The target is a RelE/StbE family addiction module toxin from the Terrabacteria group.

Target sequence: MNYQIKFIPEALNDMKRLDHSVQPQVVKGIQKVSQNPVSINQGGYGKPLGNKDGTNLAGLYKIKFRGIGIRVVYSVEEHDGVMNIIVVSVRADNQVYQEAAKRRTKHDL

Starting nanobody binder, numbered sequentially along its chain: QLQLVESGGGLVQAGGSMRLSCAASRNIDDHWVGWHRQAPGKQRELVAKIFLGMTTYADSVKGRFTISRDNTKNTVYLQMNSLKVEDTAVYYCAARNLSLTEAYWGQGTQVTVSS

Predicted structure:
């Protein structure tokens, strides 16, 4: 059961800025997770995020691409079957999660 | 809810060049966009597709055709060089979301290569 993958505009720009040599791996990973992006506690691929240092990350999930140092942060609309890509980044964990919270609020996600 | 309109087809001499355009009714930067073709009596086949900086070509067109996109215009192009009679077909633009749960097709544009 594949969820529809949607990028917020900022996340699509993140993808465009990636080195072209790593774009295929990131796309494949997102596609795989979209098959069942809900929490691992519900049997999905989703690694949930929680509150961290005063930043509310509840309801967000991450994908870690260990070999290329890239993190993807996404949310899930289970009723509509949508996986929203919020951030794609090579940055350190704290900066990625702060940016994800900011973008989430901007887009009501 | 997504419309694709092809243009640029027509009659061209073998060895000539032609550029096809596929205009989308909205932003499709998050879609694979591709060109397919169908010659009379044959199955529709992929010619080229593009997503971000990633491109794929059918072996029969490698080195002769180039797919590109202008994100500011929601438009994808197919530059066809060194055309052969066997390139004669109806060319269709198609878009698919990344999850492959949706597919949108244009109405097609005729390309005829005369010897």
């Amino acid at each position: 059961m594949n969820y529809q993958i949607k990028f917020i505009p900022e996340a699509l720009n993140d993808m465009k800025r990636l080195d072209h040599s790593v774009q295929p791996q990131v796309v494949k990973g997102i596609q795989k997770v979209s098959q069942n992006p809900v929490s691992i506690n519900q049997g999905g691929y989703g690694k949930p995020l929680g509150n961290k240092d005063g930043t509310n990350l509840a309801g967000l999930y991450k994908i870690k691409f260990r070999g290329i140092g890239i993190r993807v942060v996404y949310s899930v609309e289970e009723h509509d079957g949508v996986m929203n890509i919020i951030v794609v980044s090579v940055r350190a964990d704290n900066q990625v999660y702060q940016e994800a919270a900011k973008r989430r609020t901007k887009h009501d996600l | 809810q997504l419309q694709l309109v092809e243009s640029g087809g027509g009659l061209v001499q073998a060895g000539g060049s032609m550029r096809l355009s596929c205009a989308a009714s909205r932003n499709i930067d998050d879609h694979w966009v591709g060109w397919h073709r169908q010659a009379p009596g044959k199955q529709r086949e992929l010619v080229a597709k593009i997503f971000l900086g990633m491109t794929t070509y059918a072996d029969s067109v490698k080195g002769r055709f180039t797919i590109s996109r202008d994100n500011t215009k929601n438009t994808v192009y197919l530059q066809m060089n060194s055309l052969k009679v066997e390139d004669t077909a109806v060319y269709y633009c198609a878009a698919r979301n990344l999850s492959l749960t949706e597919a949108y097709w244009g109405q097609g544009t005729q390309v005829t290569v005369s010897s």

All structures and binding outcomes here are computed predictions, not assay measurements.

## Trial 1

Binder Asp29, in CDR1, lies against target Leu12 and forms a salt bridge with target Lys16. Binder Phe51, in CDR2, rests on target Val27. What consequence do Asp29→Leu and Phe51→Arg have for binding?

Predicted binding becomes far weaker than for the parent sequence, the best design so far, which is kept. No reliable arrangement of the complex emerges. Removing a charge pair and putting a charge beside valine could each be costly.

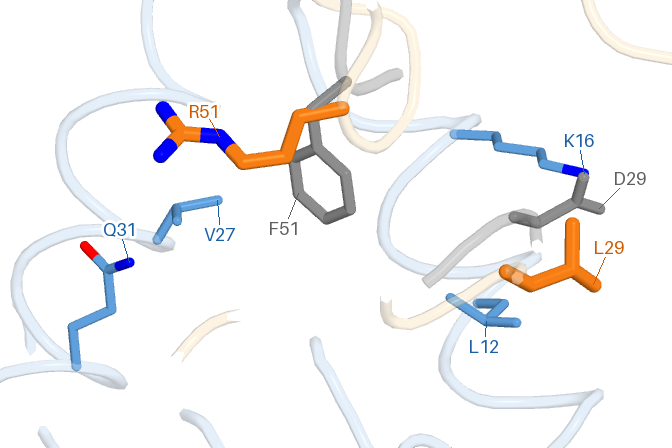
Asp29→Leu and Phe51→Arg near target Leu12, Lys16 and Val27, with old side chains gray, new ones orange and target residues blue. Here and below, any dashes link polar atoms that lie close in one sampled model; the description keeps to bonds found in a majority of the models.

## Trial 2

In CDR2, binder Leu52 touches target Met15 and Gln23, while binder Met54 touches target Gln23, Pro24 and Val27. Do Leu52→Glu and Met54→Phe affect binding?

They seem to: modelled binding weakens sharply, and the new contacts are uncertain. Glutamate may suit the greasy target Met15 poorly, and a rigid ring may not follow the helical surface as methionine does.

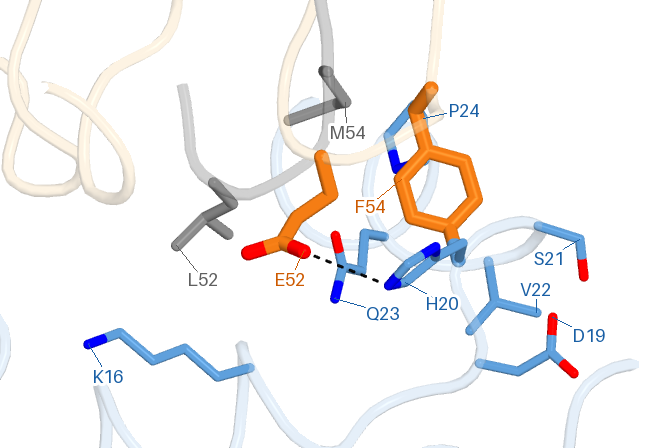
Leu52→Glu and Met54→Phe near target Lys16, His20, Gln23 and Pro24.

## Trial 3

Binder Asp29 pairs with target Lys16, and binder Phe51 covers target Val27. Can Asp29→Arg with Phe51→Tyr be regarded as beneficial?

No, the pair is predicted to be very detrimental, and the binder cannot be placed reliably. Arginine could repel the lysine, while tyrosine brings a hydroxyl to a nonpolar contact.

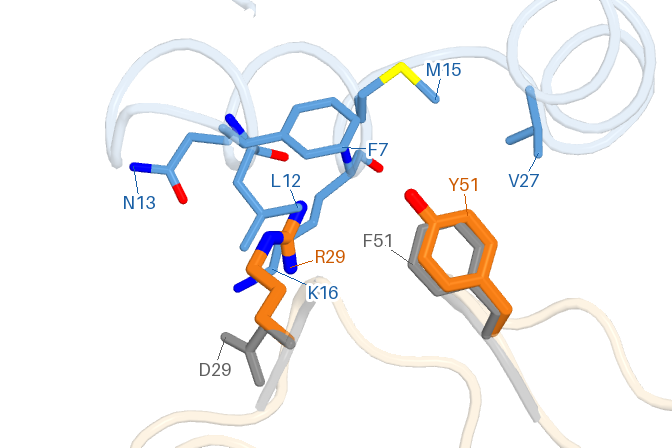
Asp29→Arg and Phe51→Tyr, overlaid on the parent's pose, near target Leu12, Lys16 and Val27.

## Trial 4

Binder Phe51 meets target Val27, whereas binder Glu102, in CDR3, only grazes target Gln4. What do Phe51→His and Glu102→Leu do to binding?

Computed binding becomes much weaker, without a dependable structure. The smaller, more polar histidine plausibly covers valine less well, though the second mutation may contribute.

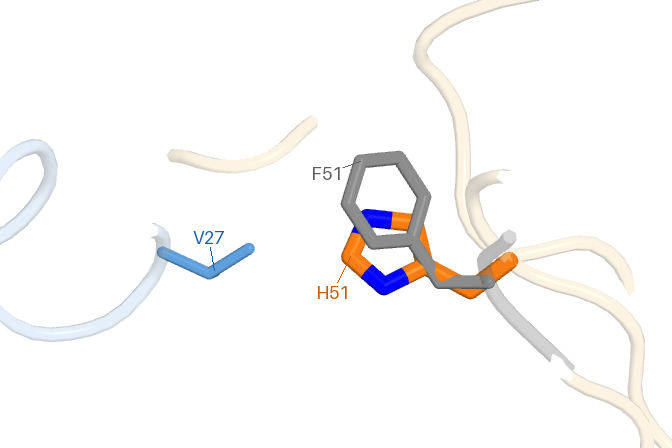
Phe51→His beside target Val27.

## Trial 5

Binder Leu98, in CDR3, nestles among target Ile5, Phe7, Val27 and Gln31, its backbone hydrogen-bonding to that glutamine. Binder Phe51 shares the valine. Do Phe51→Pro and Leu98→Asp alter binding?

Apparently so: predicted binding falls steeply, and no clear pose remains. Burying aspartate among hydrophobic groups is probably expensive, and proline may distort CDR2.

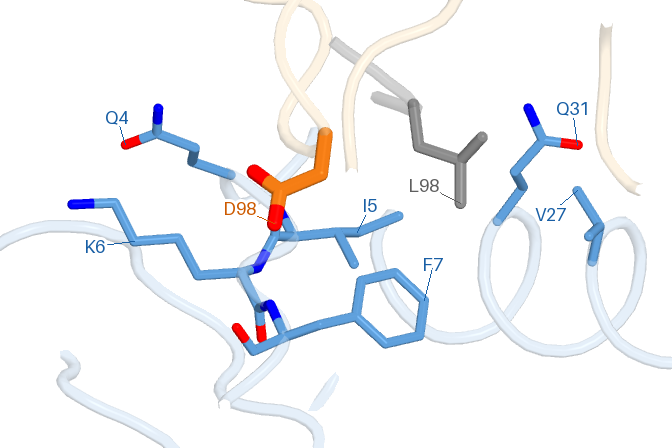
Leu98→Asp, overlaid on the parent's pose, near target Ile5, Phe7, Val27 and Gln31.

## Trial 6

Binder Leu52 touches target Met15 and Gln23; binder Ser99 hydrogen-bonds to the backbone of target Tyr3 and Ile5. Are Leu52→Glu and Ser99→Met helpful?

No, they are expected to be very harmful, and the geometry is unresolved. Glutamate again puts charge at a hydrophobic contact, and methionine replaces a small hydroxyl with bulk. Either could be responsible.

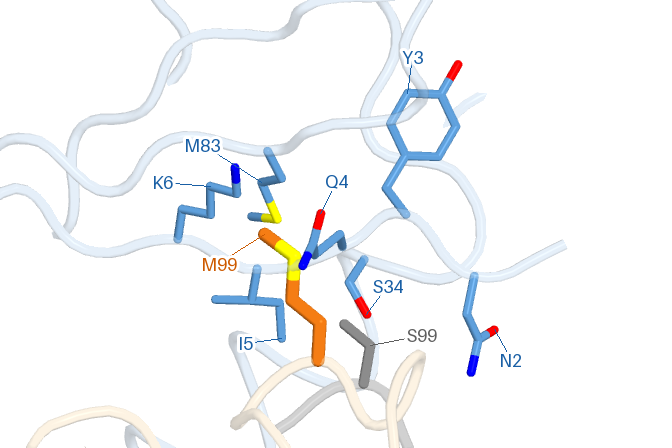
Ser99→Met, overlaid on the parent's pose, near target Tyr3, Ile5 and Ser34.

## Trial 7

Binder Met54 spans target Gln23, Pro24 and Val27, and binder Ser99 sits against target Ile5. What follows from Met54→Thr and Ser99→Thr?

Modelled binding becomes far weaker, with no trustworthy placement. Short, branched threonine may lack methionine's reach while crowding the space that serine occupies.

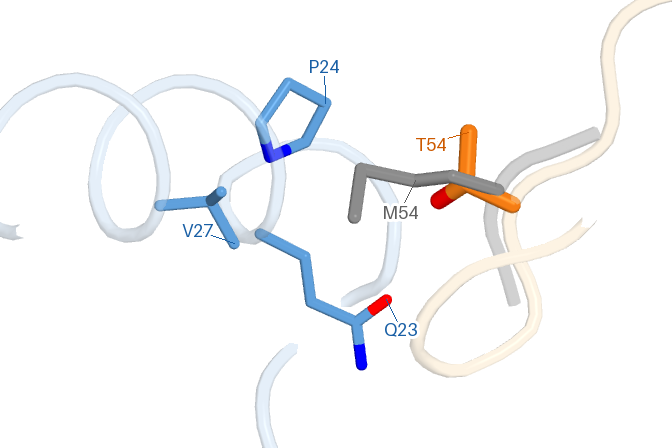
Met54→Thr, overlaid on the parent's pose, near target Gln23, Pro24 and Val27.

## Trial 8

Binder Leu98 and Ser99 both lie against the target strand at Ile5. Do Leu98→Tyr and Ser99→Tyr make a difference?

They appear to: computed binding weakens greatly. The new contacts cannot be assigned, but two aromatic rings may be more than this site accommodates.

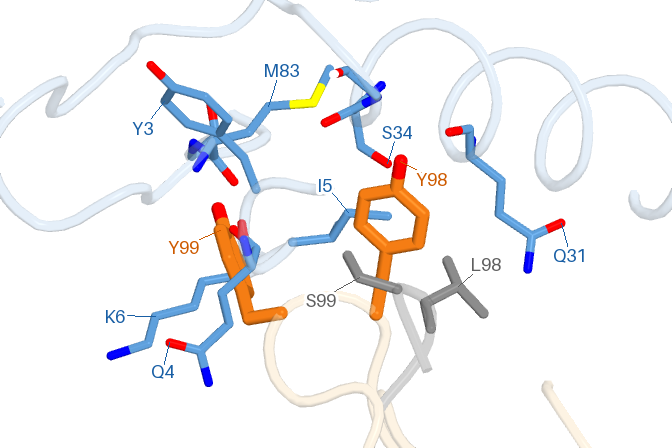
Leu98→Tyr and Ser99→Tyr, overlaid on the parent's pose, near target Tyr3, Ile5 and Gln31.

## Trial 9

Binder Leu98 covers target Ile5, Phe7 and Val27, while binder Ser99 bonds to the nearby target backbone. Can Leu98→Phe with Ser99→Arg be considered beneficial?

No, it is predicted to be detrimental, though less severely than the tyrosine pair. The pose is again uncertain. Phenylalanine preserves hydrophobic character, but both replacements may be too large.

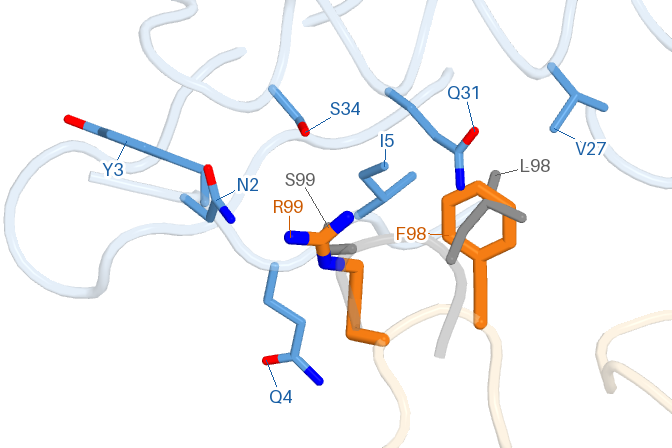
Leu98→Phe and Ser99→Arg near target Tyr3, Ile5, Val27 and Gln31.

## Trial 10

Binder Phe51 contacts target Val27, and binder Leu52 contacts target Met15 and Gln23. What consequence do Phe51→Met and Leu52→Gln have?

Predicted binding becomes much weaker, leaving no convincing complex. Losing the ring and making its neighbour polar probably erodes the hydrophobic contact with the target helices.

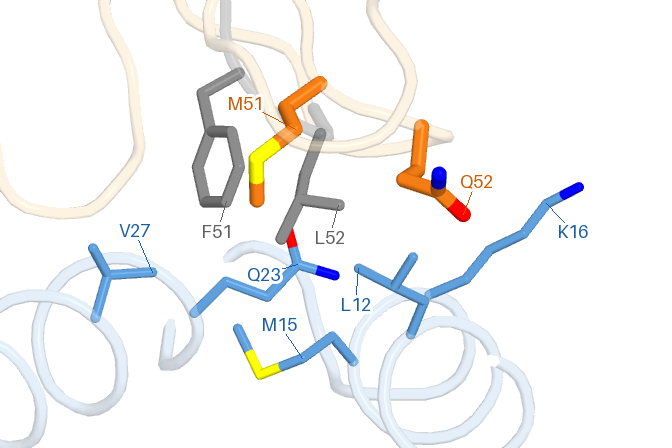
Phe51→Met and Leu52→Gln near target Met15, Gln23 and Val27.

## Trial 11

Binder Gly53 just brushes target His20 and Gln23, and binder Leu100 has no lasting target contact. Do Gly53→Asp and Leu100→Ala affect binding?

They seem to: modelled binding improves, and both mutations enter the parent sequence. Binder Asp53 rests against target His20 and hydrogen-bonds to it. Binder Asn97 gains contact with target Gln4 and a hydrogen bond to the target Ile5 backbone, while binder Leu98 loses its packing against target Gln31. The carboxylate's new bond is a plausible cause, but alanine, still without a steady contact, could help CDR3 settle.

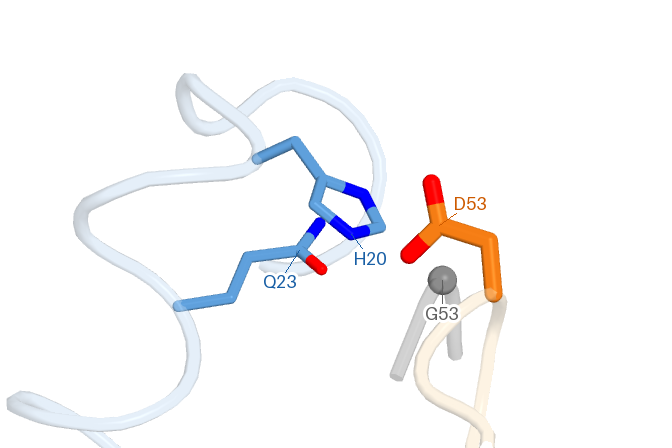
Gly53→Asp beside target His20 and Gln23.

## Trial 12

In the new parent sequence, Met54 still spans target Gln23, Pro24 and Val27, and binder Arg96 makes no steady contact. Are Met54→Tyr and Arg96→Lys beneficial?

No, they are predicted to be strongly detrimental. Binder Tyr54 only skims target His20 and Gln23, and binder Lys96 finds no partner. Binder Ser99 gains a bond to the target Ile5 backbone, but packing against target Asn2 and Gln4 is lost. The ring may fit the helix poorly.

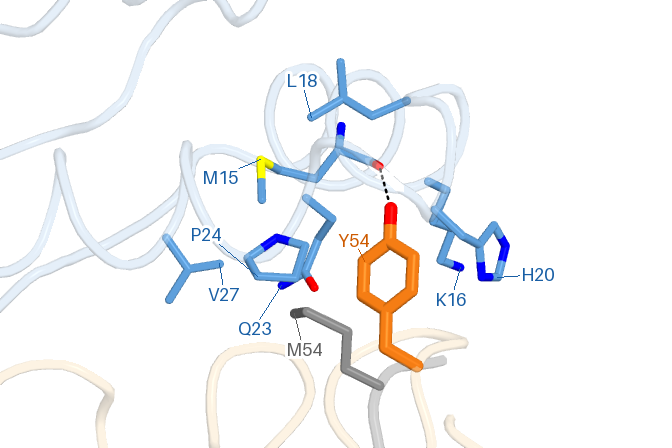
Met54→Tyr near target His20, Gln23, Pro24 and Val27.

## Trial 13

Binder Met54 lies along that same target helix, while binder Thr55 has no stable contact. What do Met54→Tyr and Thr55→Lys do to binding?

Computed binding becomes weaker. The tyrosine touches only target Pro24, and the lysine adds no lasting contact. Two losses with different companion mutations cast suspicion on tyrosine without isolating it.

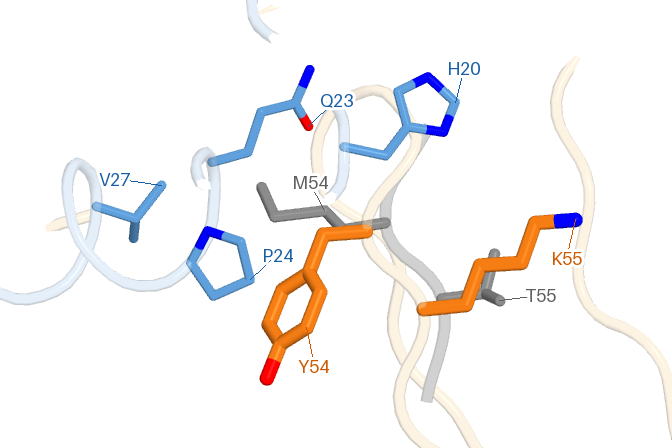
Met54→Tyr and Thr55→Lys near target Gln23, Pro24 and Val27.

## Trial 14

Binder Asp53 bonds to target His20; binder Asn97 lies on target Gln4 and Ile5 and bonds to the latter's backbone. Do Asp53→Lys and Asn97→Thr change binding?

It seems so: predicted binding drops sharply. The lysine still touches target His20, and the threonine hardly reaches target Gln4. Both hydrogen bonds disappear, as do contacts with target Asn2, which likely explains the decline.

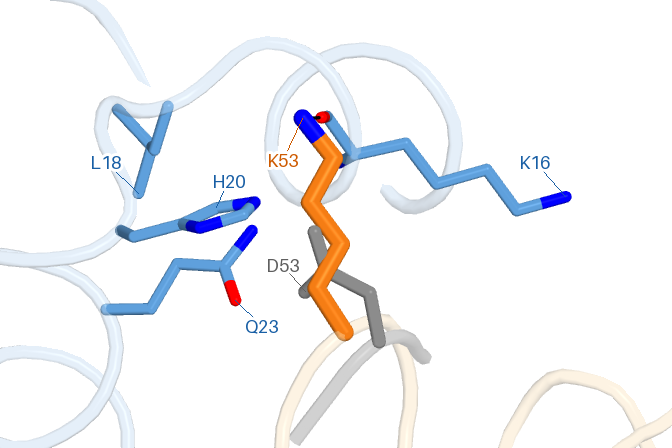
Asp53→Lys near target Lys16, His20 and Gln23.

## Trial 15

Binder Met54 reaches target Gln23, Pro24 and Val27, and binder Asn97 holds the target Ile5 backbone. Can Met54→Ile with Asn97→Leu be regarded as helpful?

No, it is modelled as detrimental. The isoleucine keeps target Gln23 and Pro24, and the leucine keeps only target Gln4. Binder Leu98 regains packing against target Gln31, while binder Thr101 leaves target Asn2. Leucine's side chain cannot hydrogen-bond, which may account for part of the loss.

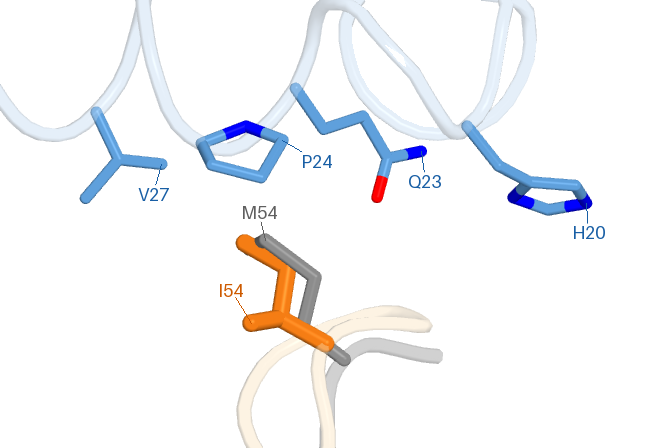
Met54→Ile near target Gln23, Pro24 and Val27.

## Trial 16

Binder Asn97 bonds to the target Ile5 backbone. Binder Ser99 touches that residue and bonds to target Asn2 and Tyr3. What consequence do Asn97→Gln and Ser99→Gly have?

Binding is predicted to weaken. The glutamine keeps the backbone bond and adds one to target Gln4, while the glycine makes only glancing contacts. Binder Leu98 packs against target Gln31 but moves its backbone bond from there to target Ile5, and binder Thr101 leaves target Asn2. These mixed changes do not clearly explain the result.

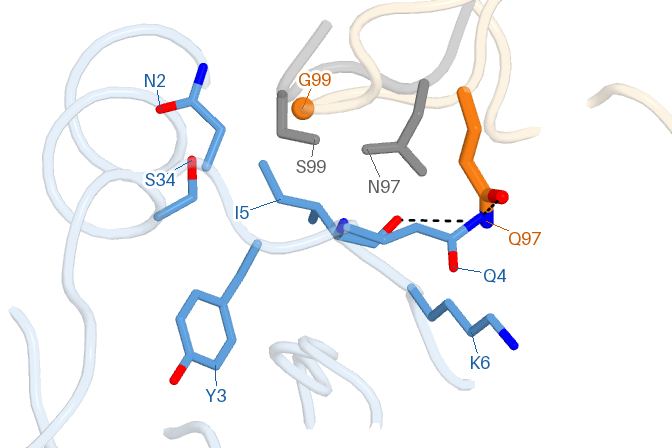
Asn97→Gln and Ser99→Gly near target Asn2, Tyr3, Gln4 and Ile5.

## Trial 17

Binder Leu52 now touches target Leu12, Met15 and Lys16, and binder Ser99 bonds to target Asn2 and Tyr3. Do Leu52→Val and Ser99→Gly affect binding?

They seem to: predicted binding improves, and both are kept. The valine retains target Met15 and Lys16, while the glycine gives up serine's bonds and binder Thr101 leaves target Asn2. Binder Asp29 and Leu98 gain packing against target Leu12 and Gln31 respectively, and binder Asp53 adds a bond to target Gln23. Smaller residues may let their neighbours settle closer, though neither mutation is tested alone.

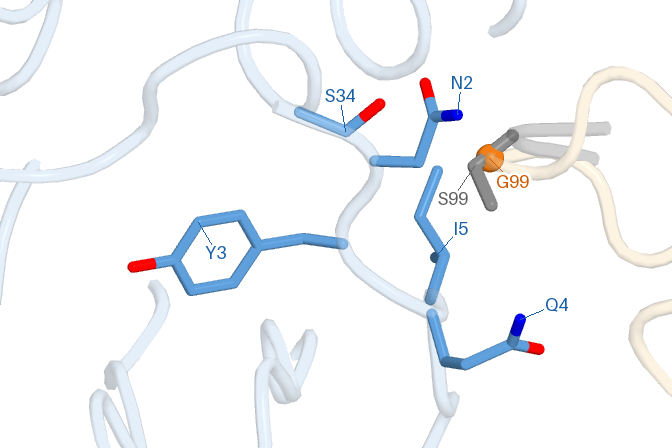
Ser99→Gly near target Asn2, Tyr3, Ile5 and Ser34.

## What the predictions favor

The best design carries Leu52→Val, Gly53→Asp, Ser99→Gly and Leu100→Ala. It is predicted to bind far better than the start, with moderate confidence in its interface.

Final sequence: QLQLVESGGGLVQAGGSMRLSCAASRNIDDHWVGWHRQAPGKQRELVAKIFVDMTTYADSVKGRFTISRDNTKNTVYLQMNSLKVEDTAVYYCAARNLGATEAYWGQGTQVTVSS

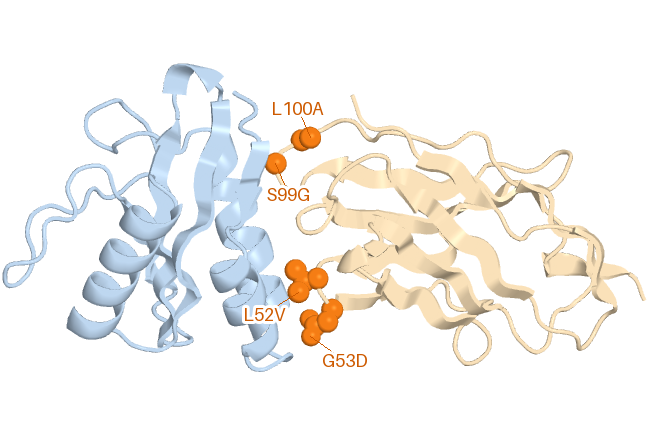
The final complex, with the target pale blue, the binder pale orange and side chains that differ from the start as orange spheres.

Because mutations come in pairs, preferences at single positions are inferences. The predictions favor a hydrophobic core: binder Phe51 on target Phe7 and Val27, and binder Leu98 on those residues and target Ile5. Beside it, they favor a compact aliphatic residue at binder position 52 against target Met15, and flexible Met54 against target Gln23 and Pro24.

Around the core, they favor short polar side chains. Binder Asp53 bonds to target His20 and Gln23, while binder Asn97 and Asp30 bond to the target backbone at Ile5 and Phe7. Binder Asp29 rests on target Leu12, without its initial salt bridge. Binder position 99 is best kept small.

The changes to avoid, by these predictions, are charge or added polarity at binder positions 51, 52 and 98, aromatic rings at 54 and 98, bulk at 99, positive charge at 29 and 53, and replacement of Asn97.